The target is bacterial integration host factor subunit beta.

Target sequence: MKKSELIQKVAEQHNLPKTKVEHIVNTIFNSMKDSIIAGERIEIRGFGSFTIRNYSGYTGRNPRTGEPVEVEPKKLPYFKVGKELRELVNTVKTKEKAPAKKAAKAEKAPAKKGKK

Starting binder sequence: SDDDDDDDEIDRPLLFFLSMIVENPTKSSDAKRESFLRMFRIAIRNAEKKDTEEAREIIASLKELMSIFKKAFNQ

Modelled complex:
């Protein structure tokens, strides 16, 4: 169901103006994001949990000049699916590693005996 | 713009959860009903921090819809 369809369904089911329901729904979405960014963990039993996700900093490149650029660490809202939700949406890994994986490995030369 | 990734990871799961409750409130477990109502309470709490007429309007609207769903849960 799309967000616009959810809004319309609630408005029709409960005889509310669509613009009012839209404002309510958008406010809930934004409030959830703000609270998670602030460090609140929101768990829904049988569904999943909303939490903060940390991204490490790294060195990237300025696409315009090619110069190195430091990208600072970030925190973003994140949803972790629970076991029940994963089975409900049928997103369990249905084709995980069916074929054998081939990998070439470099062998280390034997080390000389070290002293000291 | 639509290319902002800041909040893309929660929009779809949140929409799915809200849709599931709205489609059939009487089938929802007590735990899911409480989580649904908690989202309203969080929104009200955040709006109460603002001292604006717009915030007072959305608080009233949130409380109204929350009450409607509380009744629907008990049908």
């Amino acid at each position: 169901m799309k967000k616009s369809e959810l809004i319309q369904k609630v408005a029709e089911q409960h005889n509310l103006p669509k613009t009012k329901v839209e404002h309510i729904v958008n406010t809930i979405f934004n409030s959830m994001k703000d609270s998670i960014i602030a460090g609140e963990r929101i768990e829904i039993r049988g569904f999943g949990s909303f939490t903060i996700r940390n991204y490490s900093g790294y060195t990237g490149r300025n696409p315009r000049t090619g110069e190195p650029v430091e990208v600072e660490p970030k925190k973003l809202p994140y949803f972790k699916v629970g076991k029940e939700l994963r089975e409900l949406v049928n997103t369990v890994k249905t084709k995980e590693k069916a074929p054998a994986k081939k990998a070439a490995k470099a062998e280390k030369a034997p080390a000389k005996k070290g002293k000291k | 713009s639509d290319d902002d990734d800041d909040d893309d990871e929660i929009d779809r799961p949140l929409l799915f959860f809200l849709s599931m409750i709205v489609e059939n409130p009487t089938k929802s477990s007590d735990a899911k009903r409480e989580s649904f109502l908690r989202m309203f309470r969080i929104a009200i709490r955040n709006a109460e921090k603002k001292d604006t007429e717009e915030a007072r309007e959305i608080i009233a609207s949130l409380k109204e819809l929350m009450s409607i769903f509380k009744k629907a849960f008990n049908q």

All structures and binding outcomes here are computed predictions, not measurements.

## Mutant 1: A31->D + K32->Y + F69->Y

In binder helix 2, A31 rests against target R45, and K32 grazes target R45 and G46. F69, in helix 3, touches target V10.

The mutant is computed to be favorable and becomes the running best, the parent and benchmark for later mutants until another improves on it. D31 brings a negative charge beside target R45. Y32 lies against target I44, G46 and F47 and hydrogen-bonds to the G46 backbone, while Y69 hydrogen-bonds to target H14. Tyrosine's combination of ring and hydroxyl plausibly suits both sites, though no single mutation can be credited.

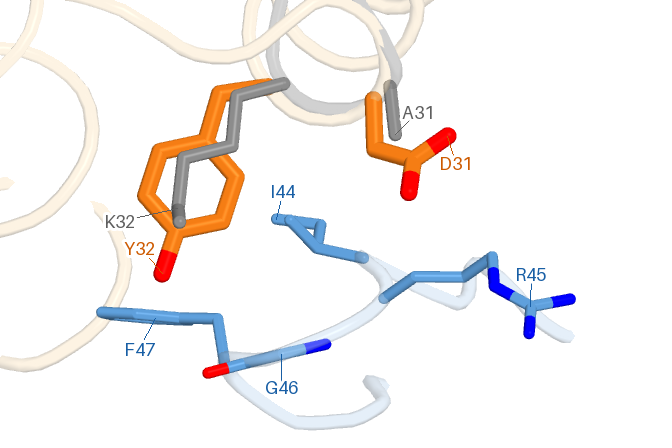
K32->Y and A31->D beside target I44, R45, G46 and F47, with old side chains gray, new ones orange and target residues blue. Dashes in these pictures mark polar contacts in a single prediction; the text follows the consensus of the predictions, so the two can differ.

## Mutant 2: E9->D + F40->P + S61->M

Binder E9 (helix 1) brushes target P77, F40 (helix 2) touches target I28, and S61 (helix 3) meets target K20 and I24.

The computed effect is neutral, so the running best stands. P40 still touches target I28 and M61 adds target H23, but binder L65 loses target V10. Gains and losses may cancel.

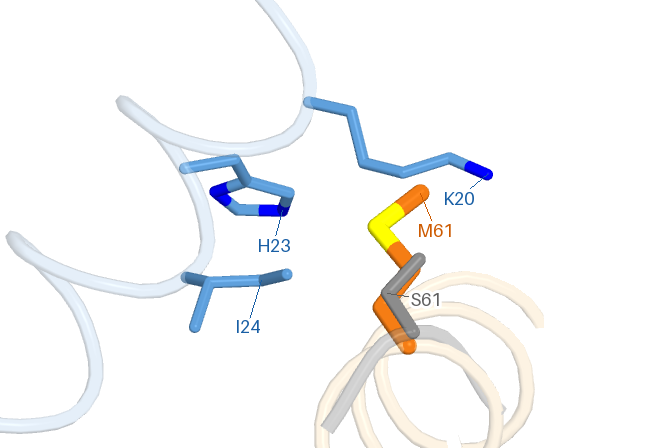
S61->M beside target K20, H23 and I24.

## Mutant 3: D4->N + I58->F + L62->I

Binder D4, in the N-terminal loop, has no lasting partner. In helix 3, I58 covers target H23, I24 and T27, and L62 touches target I28.

These mutations are computed to be neutral and are dropped. F58 keeps the same partners and I62 moves to target I24, suggesting that this patch accepts different hydrophobic shapes.

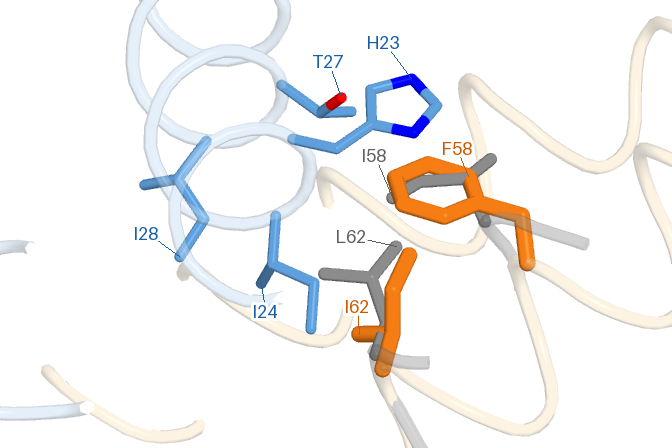
I58->F and L62->I near target H23, I24, T27 and I28.

## Mutant 4: P13->S + L14->N + E23->K

All lie in binder helix 1. P13 touches target F50 and F79, L14 sits among target F29, M32 and F50, and E23 meets target M1 and K9.

The combination is computed to be strongly unfavorable. S13 loses target F79, N14 retains only target F29, and K23 loses target K9. Placing small polar side chains against a hydrophobic surface is a likely cause.

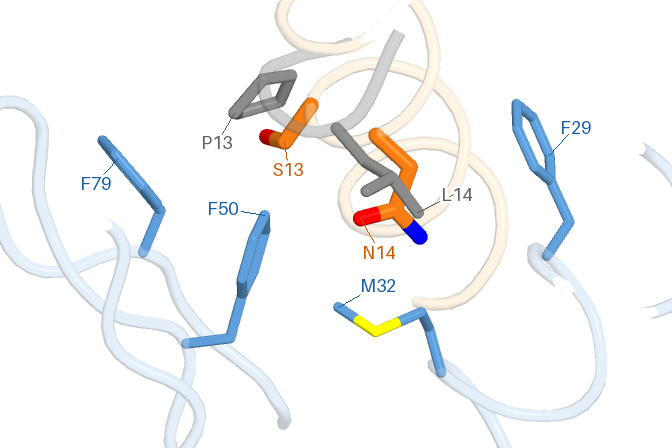
L14->N and P13->S near target F29, M32, F50 and F79.

## Mutant 5: L15->M + E23->R + D31->N

Binder L15, in helix 1, contacts target K2, K3, L6 and F29. E23 lies against target M1 and K9, and D31 against target R45.

Computed binding is essentially unchanged, as is the running best. All these contacts survive, and N31 hydrogen-bonds to the target R45 backbone. Methionine apparently substitutes well for leucine, and neither negative charge seems essential.

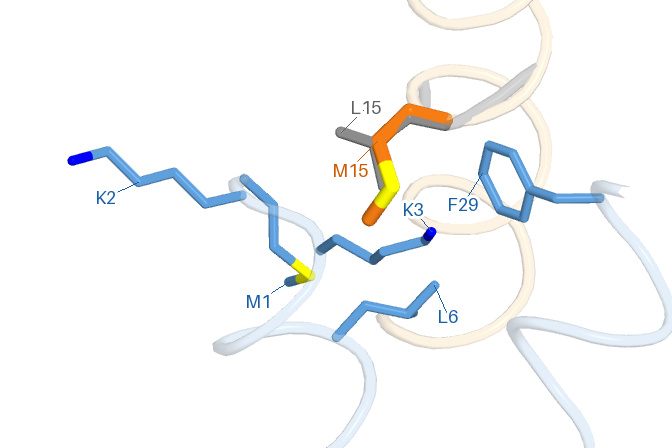
L15->M among target M1, K2, K3, L6 and F29.

## Mutant 6: L62->V + L65->K

In binder helix 3, L62 touches target I28, and L65 touches target V10 and I24.

This pair is computed to be highly unfavorable. V62 only skims target T27, K65 trades target V10 for L16, and binder E64 loses its salt bridge to target K20. Shortening one leucine and replacing the other with a charge probably weakens this helix's hydrophobic seal.

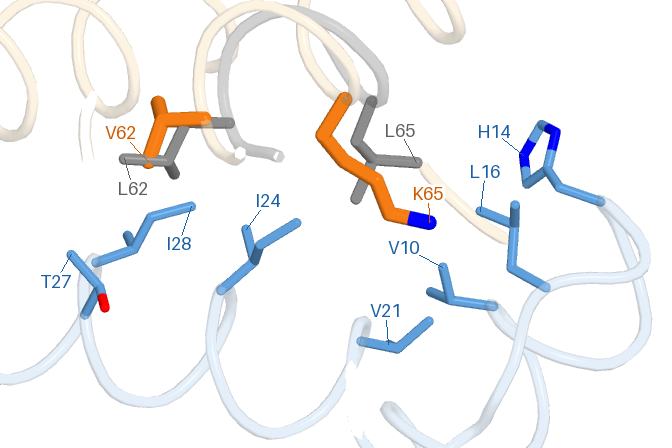
L65->K and L62->V near target V10, L16, I24, T27 and I28.

## Mutant 7: I58->M + S61->D

Binder I58 lies over target H23, I24 and T27, and S61 adjoins target K20 and I24.

The result is computed to be neutral, and neither mutation is kept. Both positions hold their partners, and D61 adds a salt bridge to target K20. The cost of stripping water from the charges may offset their attraction.

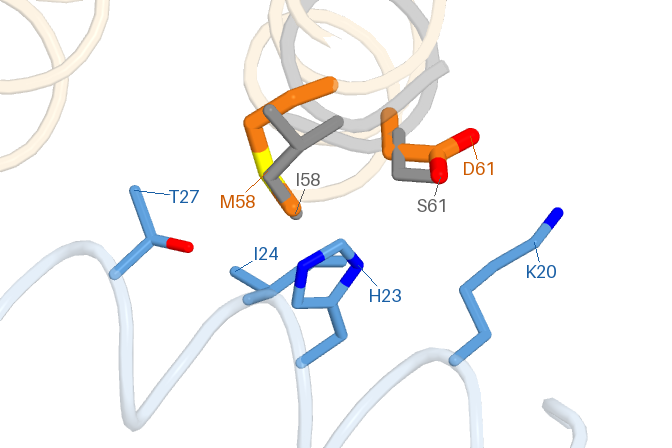
I58->M and S61->D beside target K20, H23, I24 and T27.

## Mutant 8: F16->P + L65->V

Binder F16, in helix 1, leans on target F47, while L65 spans target V10 and I24.

Together the mutations are computed to be unfavorable. P16 has no persistent contact, and V65 reaches only target I24. Both cover less hydrophobic surface, and proline may also distort the helix.

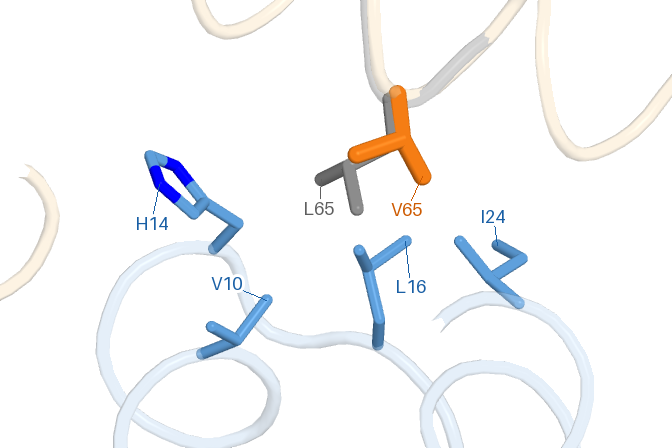
L65->V near target V10, H14, L16 and I24.

## Mutant 9: F17->M + L62->M + I68->R

Binder F17 (helix 1) rests on target I44 and F47. In helix 3, L62 meets target I28 and I68 meets target H14.

The outcome is computed to be unfavorable. M17 keeps its partners, M62 shifts to target I24 and T27, and R68 hydrogen-bonds to the target H14 backbone. However, binder M20 loses target F47, and binder Y32 loses its hydrogen bond to target G46. The ring of F17 may help organize these neighbors.

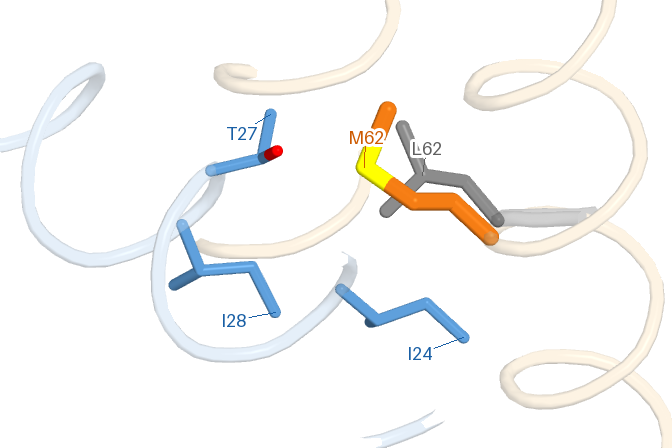
L62->M near target I24, T27 and I28.

## Mutant 10: D11->P + E23->I + D31->N

Binder D11, in helix 1, touches target F29 and forms a salt bridge with target K33. E23 contacts target M1 and K9, and D31 contacts target R45.

This set is computed to be unfavorable. P11 gives up the salt bridge, I23 loses target K9, and N31 bonds to the target R45 backbone. Since mutant 5 tolerates N31, positions 11 and 23 are the likelier causes.

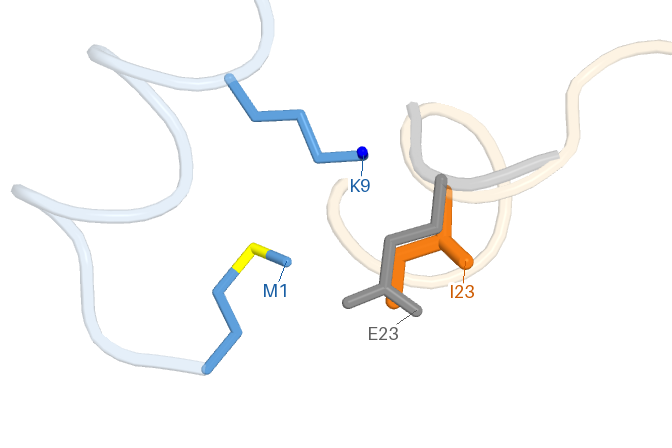
E23->I near target M1 and K9.

## Mutant 11: D3->P + S61->D

Binder D3, in the N-terminal loop, has no regular contact, while S61 touches target K20 and I24.

The computed change is negligible, leaving the running best in place. D61 again pairs with target K20, but binder R45 loses its bonds to target S35 and E40. As in mutant 7, the added salt bridge brings no evident net benefit.

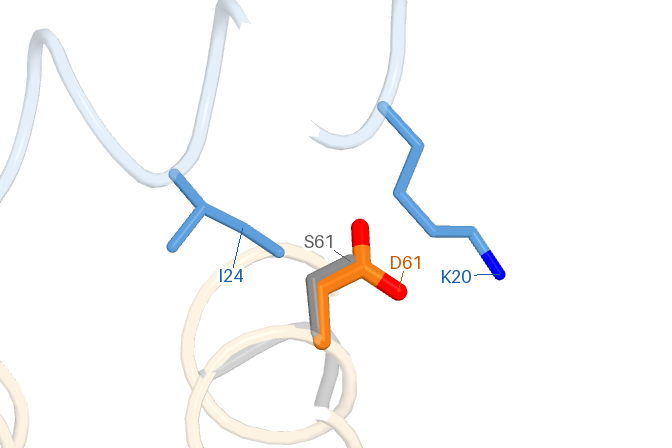
S61->D beside target K20 and I24.

## Mutant 12: L18->R + L62->I

Binder L18, in helix 1, nestles against target L6 and F29, and L62 against target I28.

The mutant is computed to be very unfavorable. The binder shifts: R18 meets target M1 instead, I62 meets target I24 and T27, and binder I10 loses target K33, F50 and P77. Mutant 3 tolerates I62, so the likely cause is a charge introduced at a hydrophobic site.

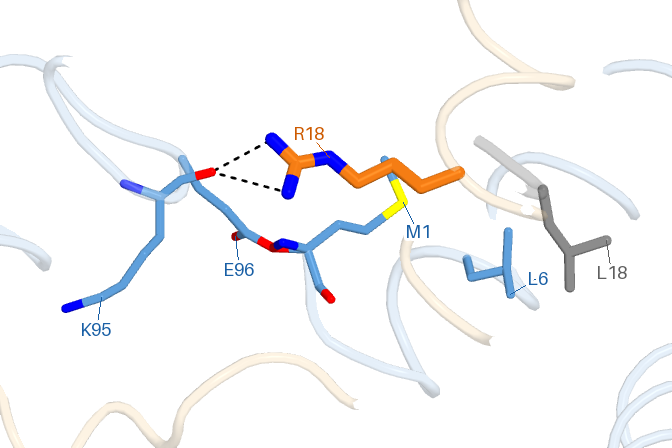
L18->R near target M1, L6, K95 and E96, with the old binder overlaid on the new pose.

## Mutant 13: F17->H + R38->I + Y69->W

Binder F17 contacts target I44 and F47, R38 (helix 2) forms a salt bridge with target E40, and Y69 hydrogen-bonds to target H14.

These mutations are computed to be strongly unfavorable. W69 preserves the hydrogen bond and adds target V10, but H17 loses target I44 and I38 finds no stable partner. The more polar ring and missing salt bridge may both contribute.

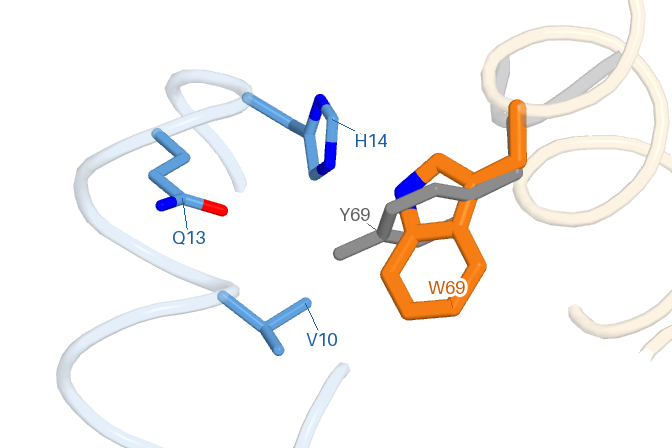
Y69->W beside target V10, Q13 and H14.

## Mutant 14: E9->P + I10->A + I58->M

In binder helix 1, E9 grazes target P77, and I10 fits among target K33, F50, P77 and Y78. I58 covers target H23, I24 and T27.

The effect is computed to be unfavorable. P9 and M58 keep their contacts, whereas A10 loses target K33 and Y78. Alanine is probably too small here, although proline's effect on the helix cannot be excluded.

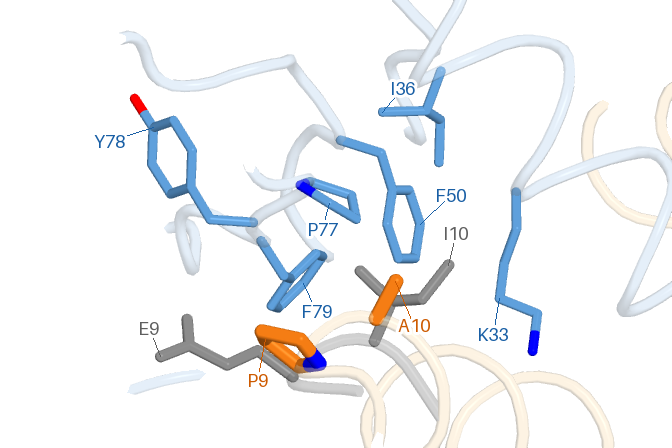
I10->A and E9->P near target K33, F50, P77 and Y78.

## Mutant 15: D6->S + L15->Y + F17->R

In binder helix 1, D6 has no consistent partner, L15 touches target K2, K3, L6 and F29, and F17 touches target I44 and F47.

A strongly unfavorable change is computed. S6 brushes target P77, Y15 exchanges target K3 for M1, and R17 keeps its neighbors, but binder Y32 loses target G46. Arginine likely suits this hydrophobic patch poorly, though every replacement of F17 comes with other mutations.

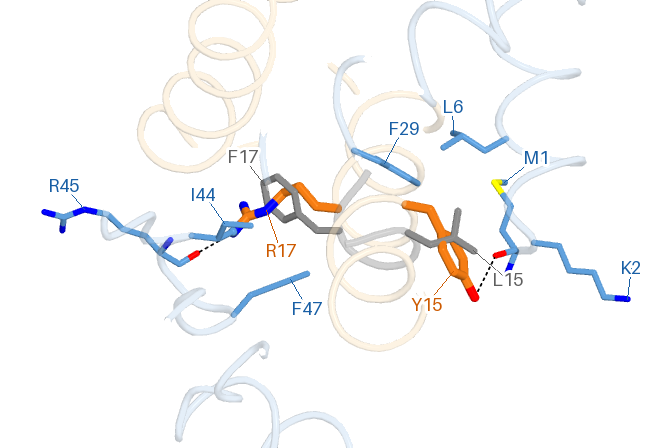
L15->Y and F17->R near target M1, K2, L6, F29, I44 and F47.

## Mutant 16: E9->K + E64->S

Binder E9 skims target P77, and E64, in helix 3, forms a salt bridge with target K20.

The pair is computed to be neutral and is not retained. K9 stays peripheral, and S64 loses the salt bridge. Charge pairing with target K20 again appears to matter little.

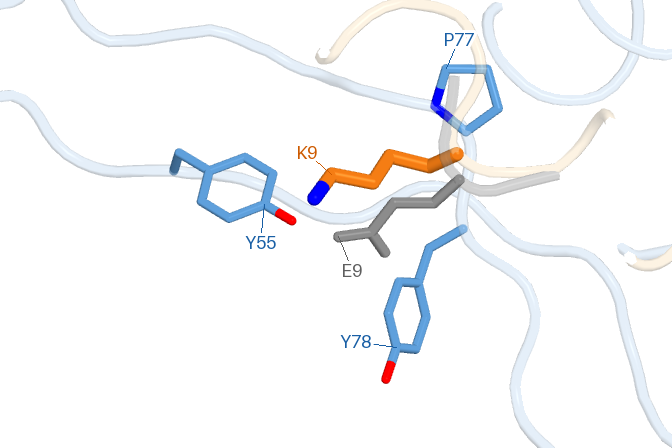
E9->K near target Y55, P77 and Y78.

## Mutant 17: D2->P + D4->M

Binder D2 and D4 lie in the N-terminal loop, and neither holds a lasting contact with the target.

The mutant is computed to be favorable and becomes the running best. P2 remains free of the target, and M4 only brushes target K74, so the contacts do not explain the gain.

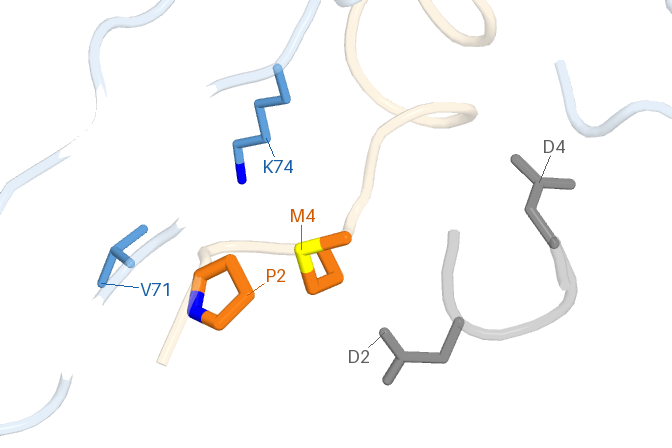
D2->P and D4->M near target V71 and K74, with the old binder overlaid on the new pose.

## The final design

The best design overall is mutant 17, carrying D2->P + D4->M + A31->D + K32->Y + F69->Y. It is computed to be far more favorable than the start, with a confidently predicted interface in which binder D31 forms a salt bridge with target R45.

Final binder sequence: SPDMDDDDEIDRPLLFFLSMIVENPTKSSDDYRESFLRMFRIAIRNAEKKDTEEAREIIASLKELMSIYKKAFNQ

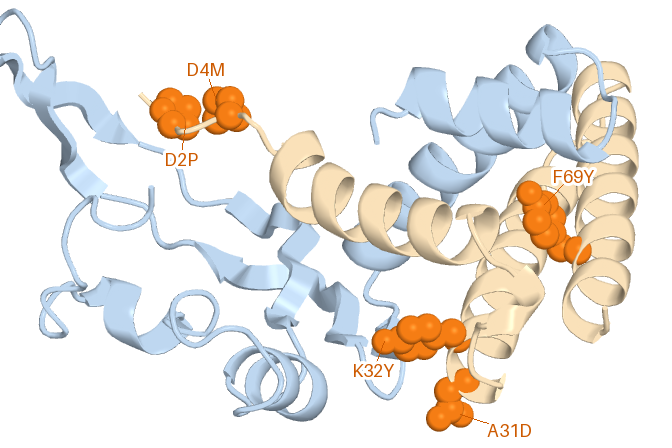
The final complex, with the target pale blue, the binder pale orange and side chains that differ from the start as orange spheres.

## What the target wants

The predictions favor broad hydrophobic coverage, though combined mutations make individual assignments inferences. Binder helix 1 appears central: I10 and P13 near target F50, leucines 14, 15 and 18 around target F29, and phenylalanines 16 and 17 against target F47. Methionine also serves at position 15. In helix 3, the predictions favor leucine at 65 against target V10 and I24, leucine or isoleucine at 62, and a sizable hydrophobic residue at 58.

Tyrosines at binder positions 32 and 69 add predicted hydrogen bonds to target G46 and H14, with aspartate or asparagine at 31 beside target R45. The salt bridges from binder D11 to target K33 and binder R38 to target E40 seem worth keeping, whereas pairing with target K20 appears optional.

The predictions argue against polar or charged residues at binder positions 14, 17, 18 and 65, smaller side chains at 10 and 65, and proline at 11 or 16.